Side-chain substitutions in a minibinder against a Penicillium CENP-V/GFA domain-containing protein

Target sequence: MSSKVIRGSCVCEKIHYELTGPPITNIICHCDNCRKVTGSVFMANSMYTKENFKITTGEDILKTYDDKPPGSNNTVHRHFCSNCSSPVYTTSSGTPGSENMLTVTAGTMDLGNEAWKPSVEVFCIRRRAFLHPFDGTDKHEQMPQGLVSD

Starting binder sequence: NLSEEQLLRILQETAKQFLAEKEANGGKPNEDHYSMFMFYFDVMMKQLKDSSLYSQAEELKKAVQ

Computed backbone of the complex, before any changes:
Amino acid sequence: MSSKVIRGSCVCEKIHYELTGPPITNIICHCDNCRKVTGSVFMANSMYTKENFKITTGEDILKTYDDKPPGSNNTVHRHFCSNCSSPVYTTSSGTPGSENMLTVTAGTMDLGNEAWKPSVEVFCIRRRAFLHPFDGTDKHEQMPQGLVSD
Amino acid sequence: NLSEEQLLRILQETAKQFLAEKEANGGKPNEDHYSMFMFYFDVMMKQLKDSSLYSQAEELKKAVQ
Repeated sequence: MSSKVIRGSCVCEKIHYELTGPPITNIICHCDNCRKVTGSVFMANSMYTKENFKITTGEDILKTYDDKPPGSNNTVHRHFCSNCSSPVYTTSSGTPGSENMLTVTAGTMDLGNEAWKPSVEVFCIRRRAFLHPFDGTDKHEQMPQGLVSD
Repeated sequence: NLSEEQLLRILQETAKQFLAEKEANGGKPNEDHYSMFMFYFDVMMKQLKDSSLYSQAEELKKAVQ
């Protein structure tokens, strides 16, 4: 199959990007910081390798907020449009393999309404009580740091 | 589409980085990184589950456990 190109942009349309192929996985995160970053009750993200993501316009107006929890060696780098505040993509550093990965904010992707479905939910311990858990997702109470409990 | 060979290459590099960190830490995994590393690994490995390359990904998983 030919590689599909998925495009996306921020609210003001000054930043455009391209994604090659389908996401590795689709994640809903219920953590406090993701709720604050989006101004919503969770953040929906598509995971890609950095090789399959490209900013095509407006890289010079992207800014980064470094979200480092106290006592953690991991930093979450939140890349957003400095003109319209849209959260565009997120990278992280500190964990082996994180340097090859990013997540794209699902709301900025140019997709049809039926094209996006979650596969993973993280920080389910923080899910707002009015939300029903999504059908068919792999669910984690926190970040997958809890693999010892397997 | 990310090719299956590209994905396996990323898994190999990720495993190499993890093992290098583990060796630098006296043969013990970094507790803060282990769960996220395994999450990245498992998510990428699932993309290969129907591929002829899956057995190589399984060998890599054994090597990092």

The target was a CENP-V/GFA domain-containing protein from Penicillium, possibly a single domain of it. The 65-residue binder met it with two helices. Helix 1 ran past target Thr49 and Glu51 to the loop spanning target Gly94 to Gly97. Helix 2 set Phe39, Tyr40, Val43 and Met44 against a largely hydrophobic surface that included target Ile24, Ile27, Met47, Met101, Val120 and Pro144.

All structures and binding outcomes were computed, and none was measured. Each mutant was compared with the parent, meaning the best design up to that point. Residues belong to the binder unless marked as the target's.

1. With p.Gln17Tyr + p.Phe18Tyr + p.Met38Leu in place, the binder was predicted to bind worse. In the parent, Gln17 hydrogen-bonded to target Glu99 and the backbone of target Gly97, Phe18 rested on target Pro96, and Met38 had no stable partner. The mutant could not be placed reliably, so loss of the glutamine's bonds was only a possible cause.

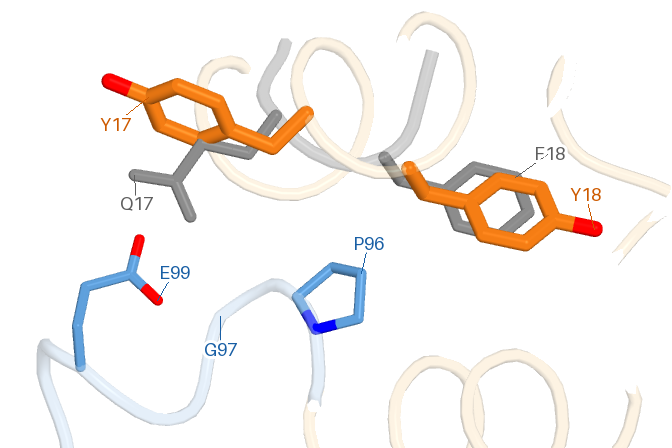
Substitutions p.Gln17Tyr + p.Phe18Tyr beside target Pro96, Gly97 and Glu99, with old side chains gray, new ones orange and target residues blue. Dashes in these pictures mark polar contacts in a single prediction; the discussion ignores those that don't recur across predictions.

2. Against the parent, p.Phe37Lys gave worse computed binding. Phe37, on helix 2, had only grazed target Thr95 and Pro96, and the mutant yielded no dependable complex. Such light contacts explained little, although a positive charge may have been unwelcome beside this loop.

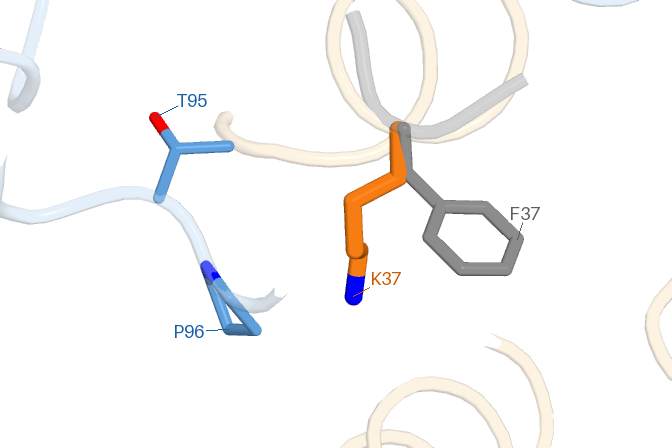
Substitution p.Phe37Lys near target Thr95 and Pro96.

3. Put simply, p.Leu2Met + p.Tyr40Gln + p.Met44Asp was expected to make the binder stick less tightly. Leu2 had been peripheral, but Tyr40 lay against target Met47 and Met101 and hydrogen-bonded to target Ser92, while Met44 covered target Ile24 and Met101. The mutant's placement was uncertain; polar replacements probably suited this oily patch poorly.

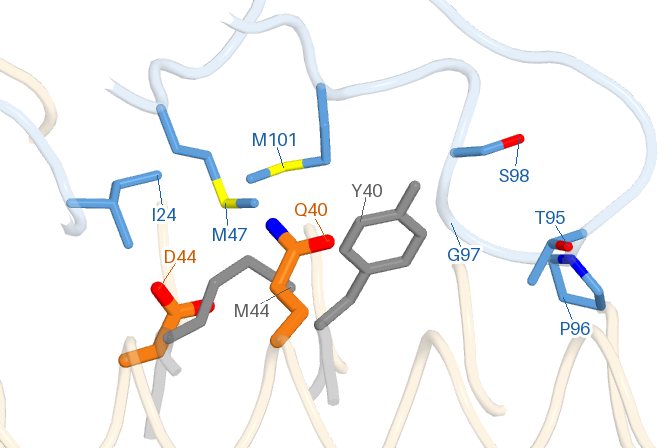
Substitutions p.Tyr40Gln + p.Met44Asp, overlaid on the parent's pose, with target Ile24, Met47 and Met101.

4. With p.Ser3Phe, the binder was predicted to bind far better, and this mutant became the parent. Ser3, early in helix 1, had made no lasting contact, whereas the phenyl ring lay on target Pro22, a pairing that buries nonpolar surface. Gln6 also gained hydrogen bonds to target Thr49 and Asn52, although Asn1 and Met36 each lost a contact. The ring plausibly anchored this end of the helix.

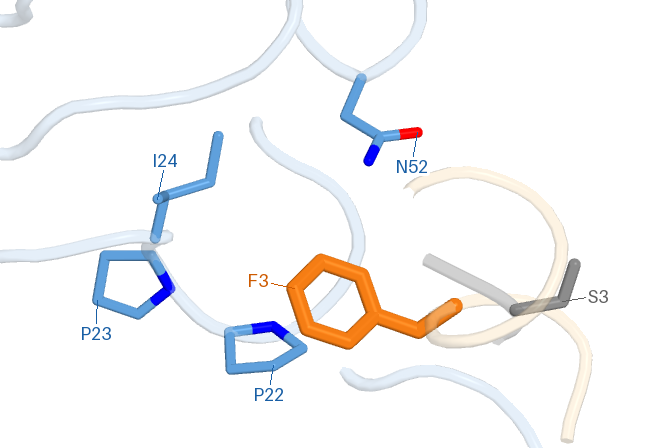
Substitution p.Ser3Phe with target Pro22, Pro23, Ile24 and Asn52.

5. Relative to the new parent, p.Glu21Phe + p.Asp42Ser was worse in modelled binding. Phe21 touched target Pro96 as the glutamate had. Asp42, on helix 2, had hydrogen-bonded to the backbone of target Leu147, but the shorter serine only brushed that loop. This loss may have outweighed new bonds from Thr14 and Gln17 to target Asn100.

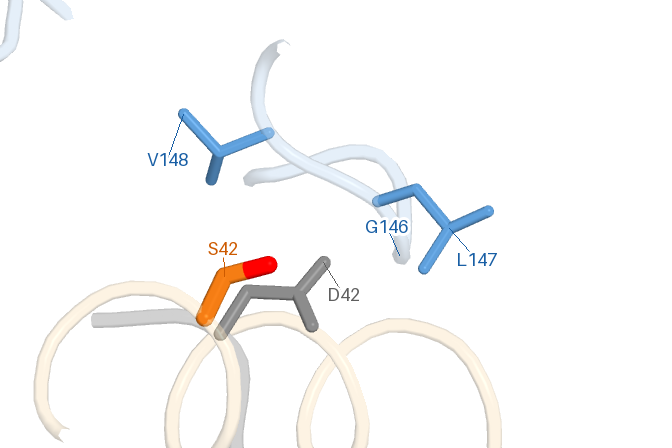
Substitution p.Asp42Ser beside target Gly146, Leu147 and Val148.

6. The pair p.Gln6Lys + p.His33Asp was expected to make the binder hold far less tightly. Lys6 formed a salt bridge with target Glu51 in place of the glutamine's hydrogen bonds to target Thr49, Glu51 and Asn52. Asp33 bonded to target Ser72 but gave up the histidine's hold on target Gly94 to Pro96. Either exchange could have been costly.

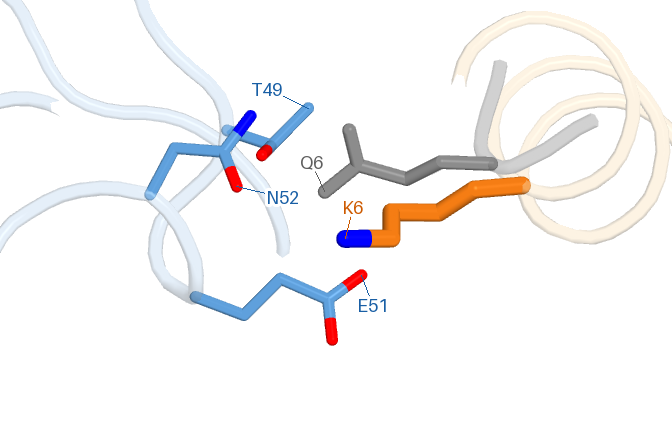
Substitution p.Gln6Lys with target Thr49, Glu51 and Asn52.

7. Carrying p.Phe3Asp + p.Tyr40Arg + p.Gln47Met, the binder was predicted to bind far worse. The substitutions removed the ring on target Pro22, the ring against target Met47 and Met101, and the amide bonded to the backbone of target Ile24. No trustworthy complex emerged, but charges facing nonpolar surfaces were a likely liability.

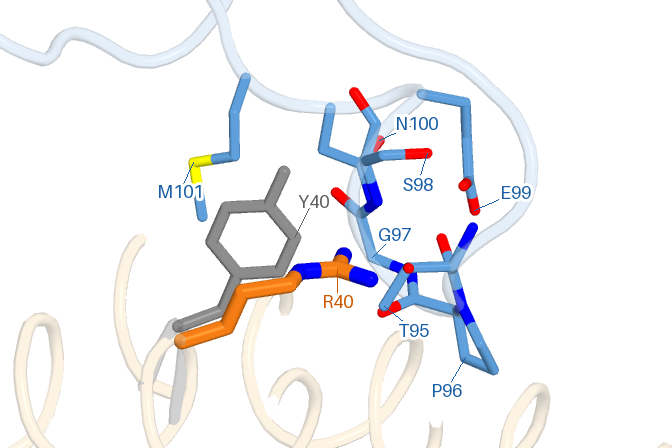
Substitution p.Tyr40Arg, superimposed on the parent's pose, beside target Thr95 to Met101.

8. Compared with the parent, p.Phe18Leu + p.Phe37Ser + p.Val43Ala was about equivalent in computed binding and was not retained. Both phenylalanines had only skimmed target Pro96; Leu18 now rested on it and Ser37 hydrogen-bonded to its backbone. Ala43 kept contact with target Thr25 but fell short of target Ile24 and Leu147. Gains and losses may have cancelled.

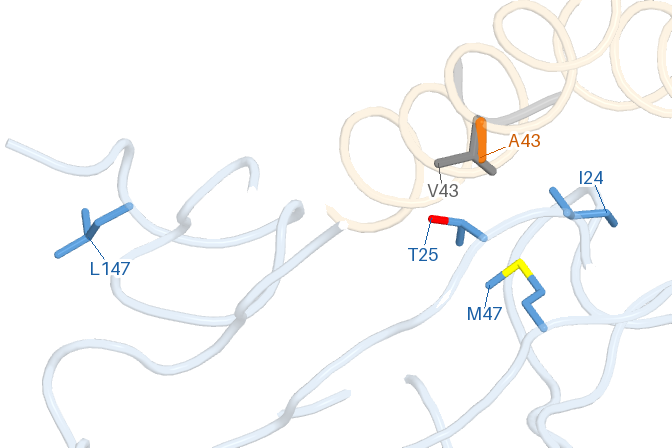
Substitution p.Val43Ala among target Ile24, Thr25, Met47 and Leu147.

9. In short, p.Leu2Lys was expected to leave the binder sticking much as before, and the parent was kept. Neither leucine nor lysine engaged the target steadily from this position at the start of helix 1, which probably explained the tolerance.

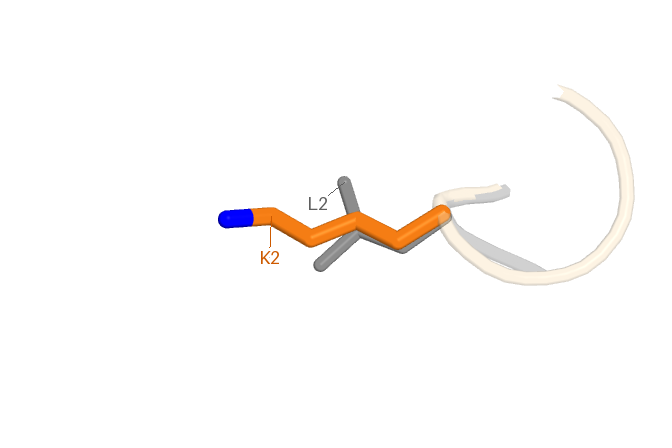
Substitution p.Leu2Lys, with no target residue near enough to be drawn.

10. With p.Ile10Ala + p.Asp32Ile in place, predicted binding was worse. Ile10 had lain against target Thr49 and Asn100, whereas alanine scarcely reached target Met101, and nearby Gln6 lost its hold on target Thr49. Ile32 met target Asn73 more faintly than the aspartate had. Bulk at position 10 may have helped seat helix 1, though its effect was not isolated.

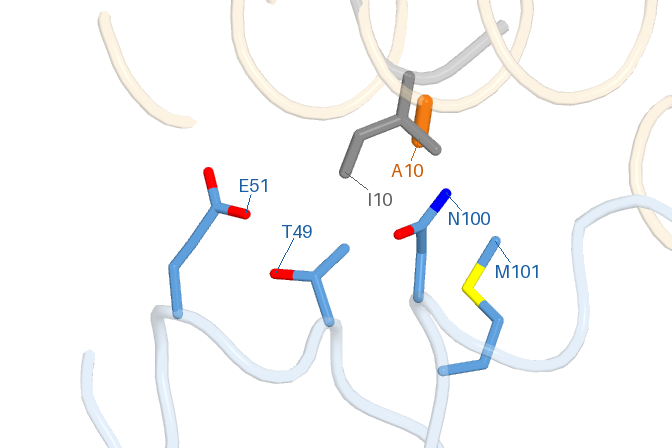
Substitution p.Ile10Ala with target Thr49, Glu51, Asn100 and Met101.

11. Set against the parent, p.Gln6Arg gave far worse modelled binding. Like lysine earlier, arginine formed a salt bridge with target Glu51 but lost the hydrogen bonds to target Thr49 and Asn52. This single substitution suggested that a compact amide, able to both donate and accept hydrogen bonds, suited the site better than a long cation.

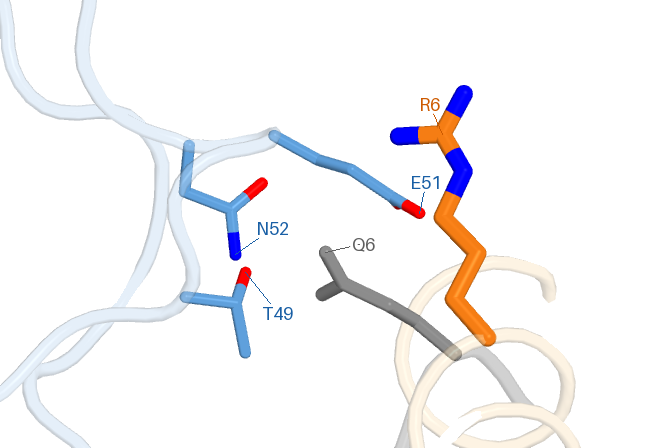
Substitution p.Gln6Arg beside target Thr49, Glu51 and Asn52.

12. Taken together, p.Glu5Arg + p.Asp32Glu + p.His33Asn was expected to leave the binder's grip about the same, so the parent stood. Position 5 had no regular contact in either form. Glu32 hydrogen-bonded along target Ser72 to Asn74, where aspartate had simply touched target Asn73. Asn33 kept the bond to target Gly94 and added others to target Asn74 and Thr95, but left target Pro96. Lost contacts from Val43 and Lys46 to target Leu147 may have offset the added bonds.

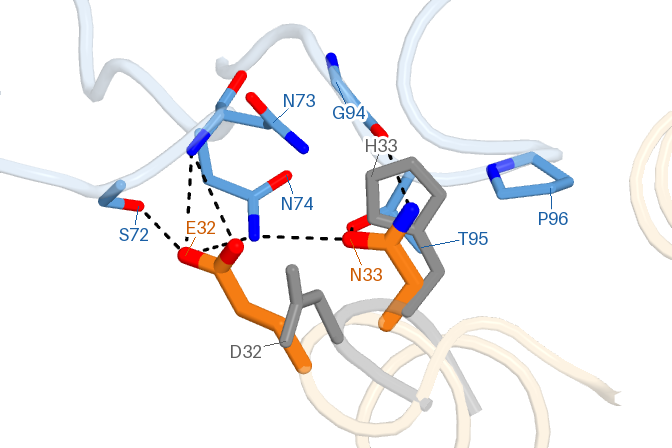
Substitutions p.Asp32Glu + p.His33Asn with target Ser72 to Asn74 and Gly94 to Pro96.

13. With p.Phe3Tyr + p.His33Asn, the binder was predicted to bind better, and both substitutions were carried forward. Tyr3 preserved the ring contact with target Pro22 and added a hydrogen bond to its backbone. Asn33 retained the bond to target Gly94 and contact with target Thr95, while Gln17 and Phe37 settled onto target Pro96. Because Asn33 had also appeared in a neutral mutant, tyrosine was the likelier contributor, but it was not tested alone.

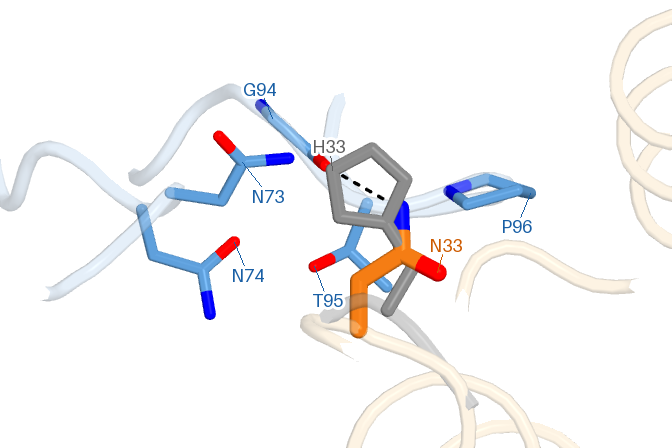
Substitution p.His33Asn near target Asn74, Gly94, Thr95 and Pro96.

14. Versus this parent, p.Arg9Asp + p.Glu21Leu was worse in computed binding. Arg9, on helix 1, had formed a salt bridge with target Glu51, whereas aspartate found no partner. Leu21 sat more fully on target Pro96 than glutamate had, but Gln17 lost its contact there. Reversing the charge near the target's glutamate was a plausible cause.

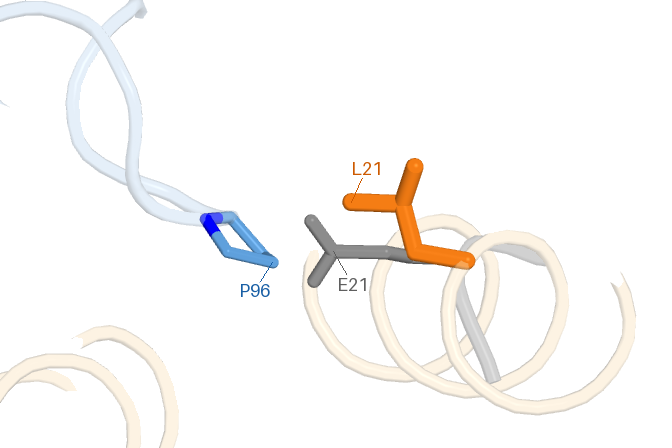
Substitution p.Glu21Leu beside target Pro96.

15. The combination p.Tyr3Gln + p.Phe39Arg + p.Asp42Ser was expected to make the binder stick far less tightly. It removed the ring on target Pro22 and the carboxylate bonded to target Leu147, and put a charge where Phe39 had met target Ile27, Val120 and Pro144. With no reliable model of the complex, these effects could not be separated.

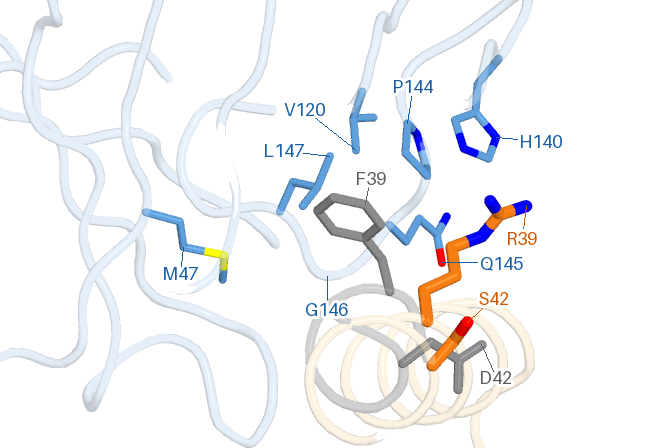
Substitutions p.Phe39Arg + p.Asp42Ser with target Val120, His140, Pro144 and Leu147.

16. With p.Glu13Arg + p.Phe39Leu in place, the binder was predicted to bind worse. Arg13 turned a faint contact with target Asn100 into a hydrogen bond. Leu39, however, reached only target Pro144, whereas phenylalanine had also met target Ile27, Val120, Gln145 and Leu147. This hollow seemed to need size as well as hydrophobicity.

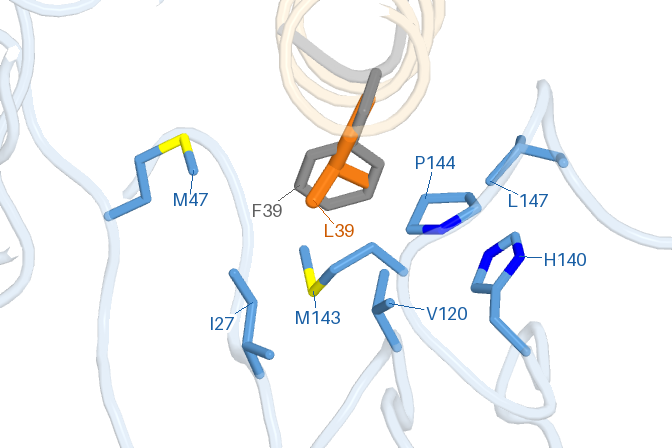
Substitution p.Phe39Leu among target Ile27, Val120, Pro144 and Leu147.

17. Against the parent, p.Leu2Lys + p.Asn33His + p.Phe37Val gave better modelled binding and was adopted. Lys2, like leucine, made no sustained contact. The restored His33 kept the bond to target Gly94, added one to target Asn74 and regained target Pro96, which Val37 touched as phenylalanine had. The smaller valine may have left histidine more room, but Ser35 and Phe39 lost contacts, so the interface explained the gain only partly.

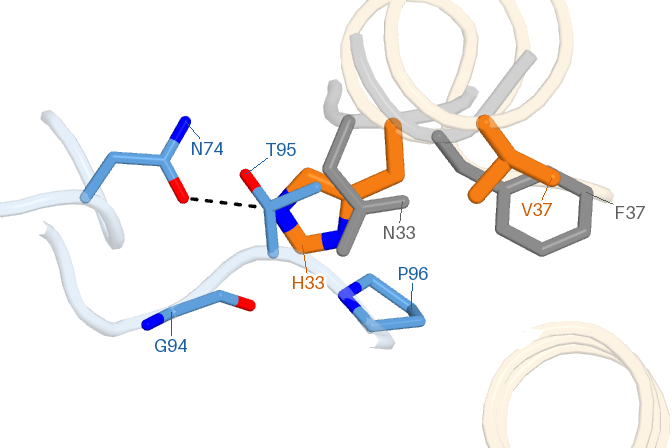
Substitutions p.Asn33His + p.Phe37Val with target Asn74, Gly94, Thr95 and Pro96.

Mutant 17 was the best design overall and was predicted to bind far better than the starting binder, from which it differed by p.Leu2Lys + p.Ser3Tyr + p.Phe37Val.

Final binder sequence: NKYEEQLLRILQETAKQFLAEKEANGGKPNEDHYSMVMFYFDVMMKQLKDSSLYSQAEELKKAVQ

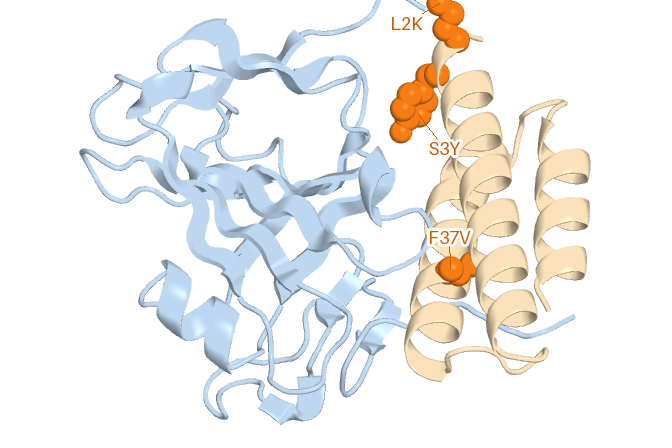
The final complex, with the target pale blue, the binder pale orange and side chains differing from the start shown as orange spheres.

On helix 1, the predictions favored an aromatic ring at position 3 against target Pro22, and glutamine at position 6 to link target Thr49, Glu51 and Asn52. Single substitutions supported both preferences. Combined substitutions argued less firmly for a positive charge at position 9, a bulky nonpolar residue at 10 and glutamine at 17.

On helix 2, they favored keeping the large side chains of Phe39, Tyr40 and Met44 on the hydrophobic surface, aspartate at 42 for the backbone of target Leu147, and histidine or asparagine at 33 for the backbone of target Gly94, again on the evidence of combined substitutions. Position 2 accepted lysine, and position 37 accepted smaller uncharged residues alongside other changes. The predictions disfavored long cations at position 6, lysine at 37, and charged or smaller residues in place of the aromatic anchors at 3, 39 and 40. A new salt bridge or hydrogen bond was no assurance of better predicted binding when existing contacts were lost with it.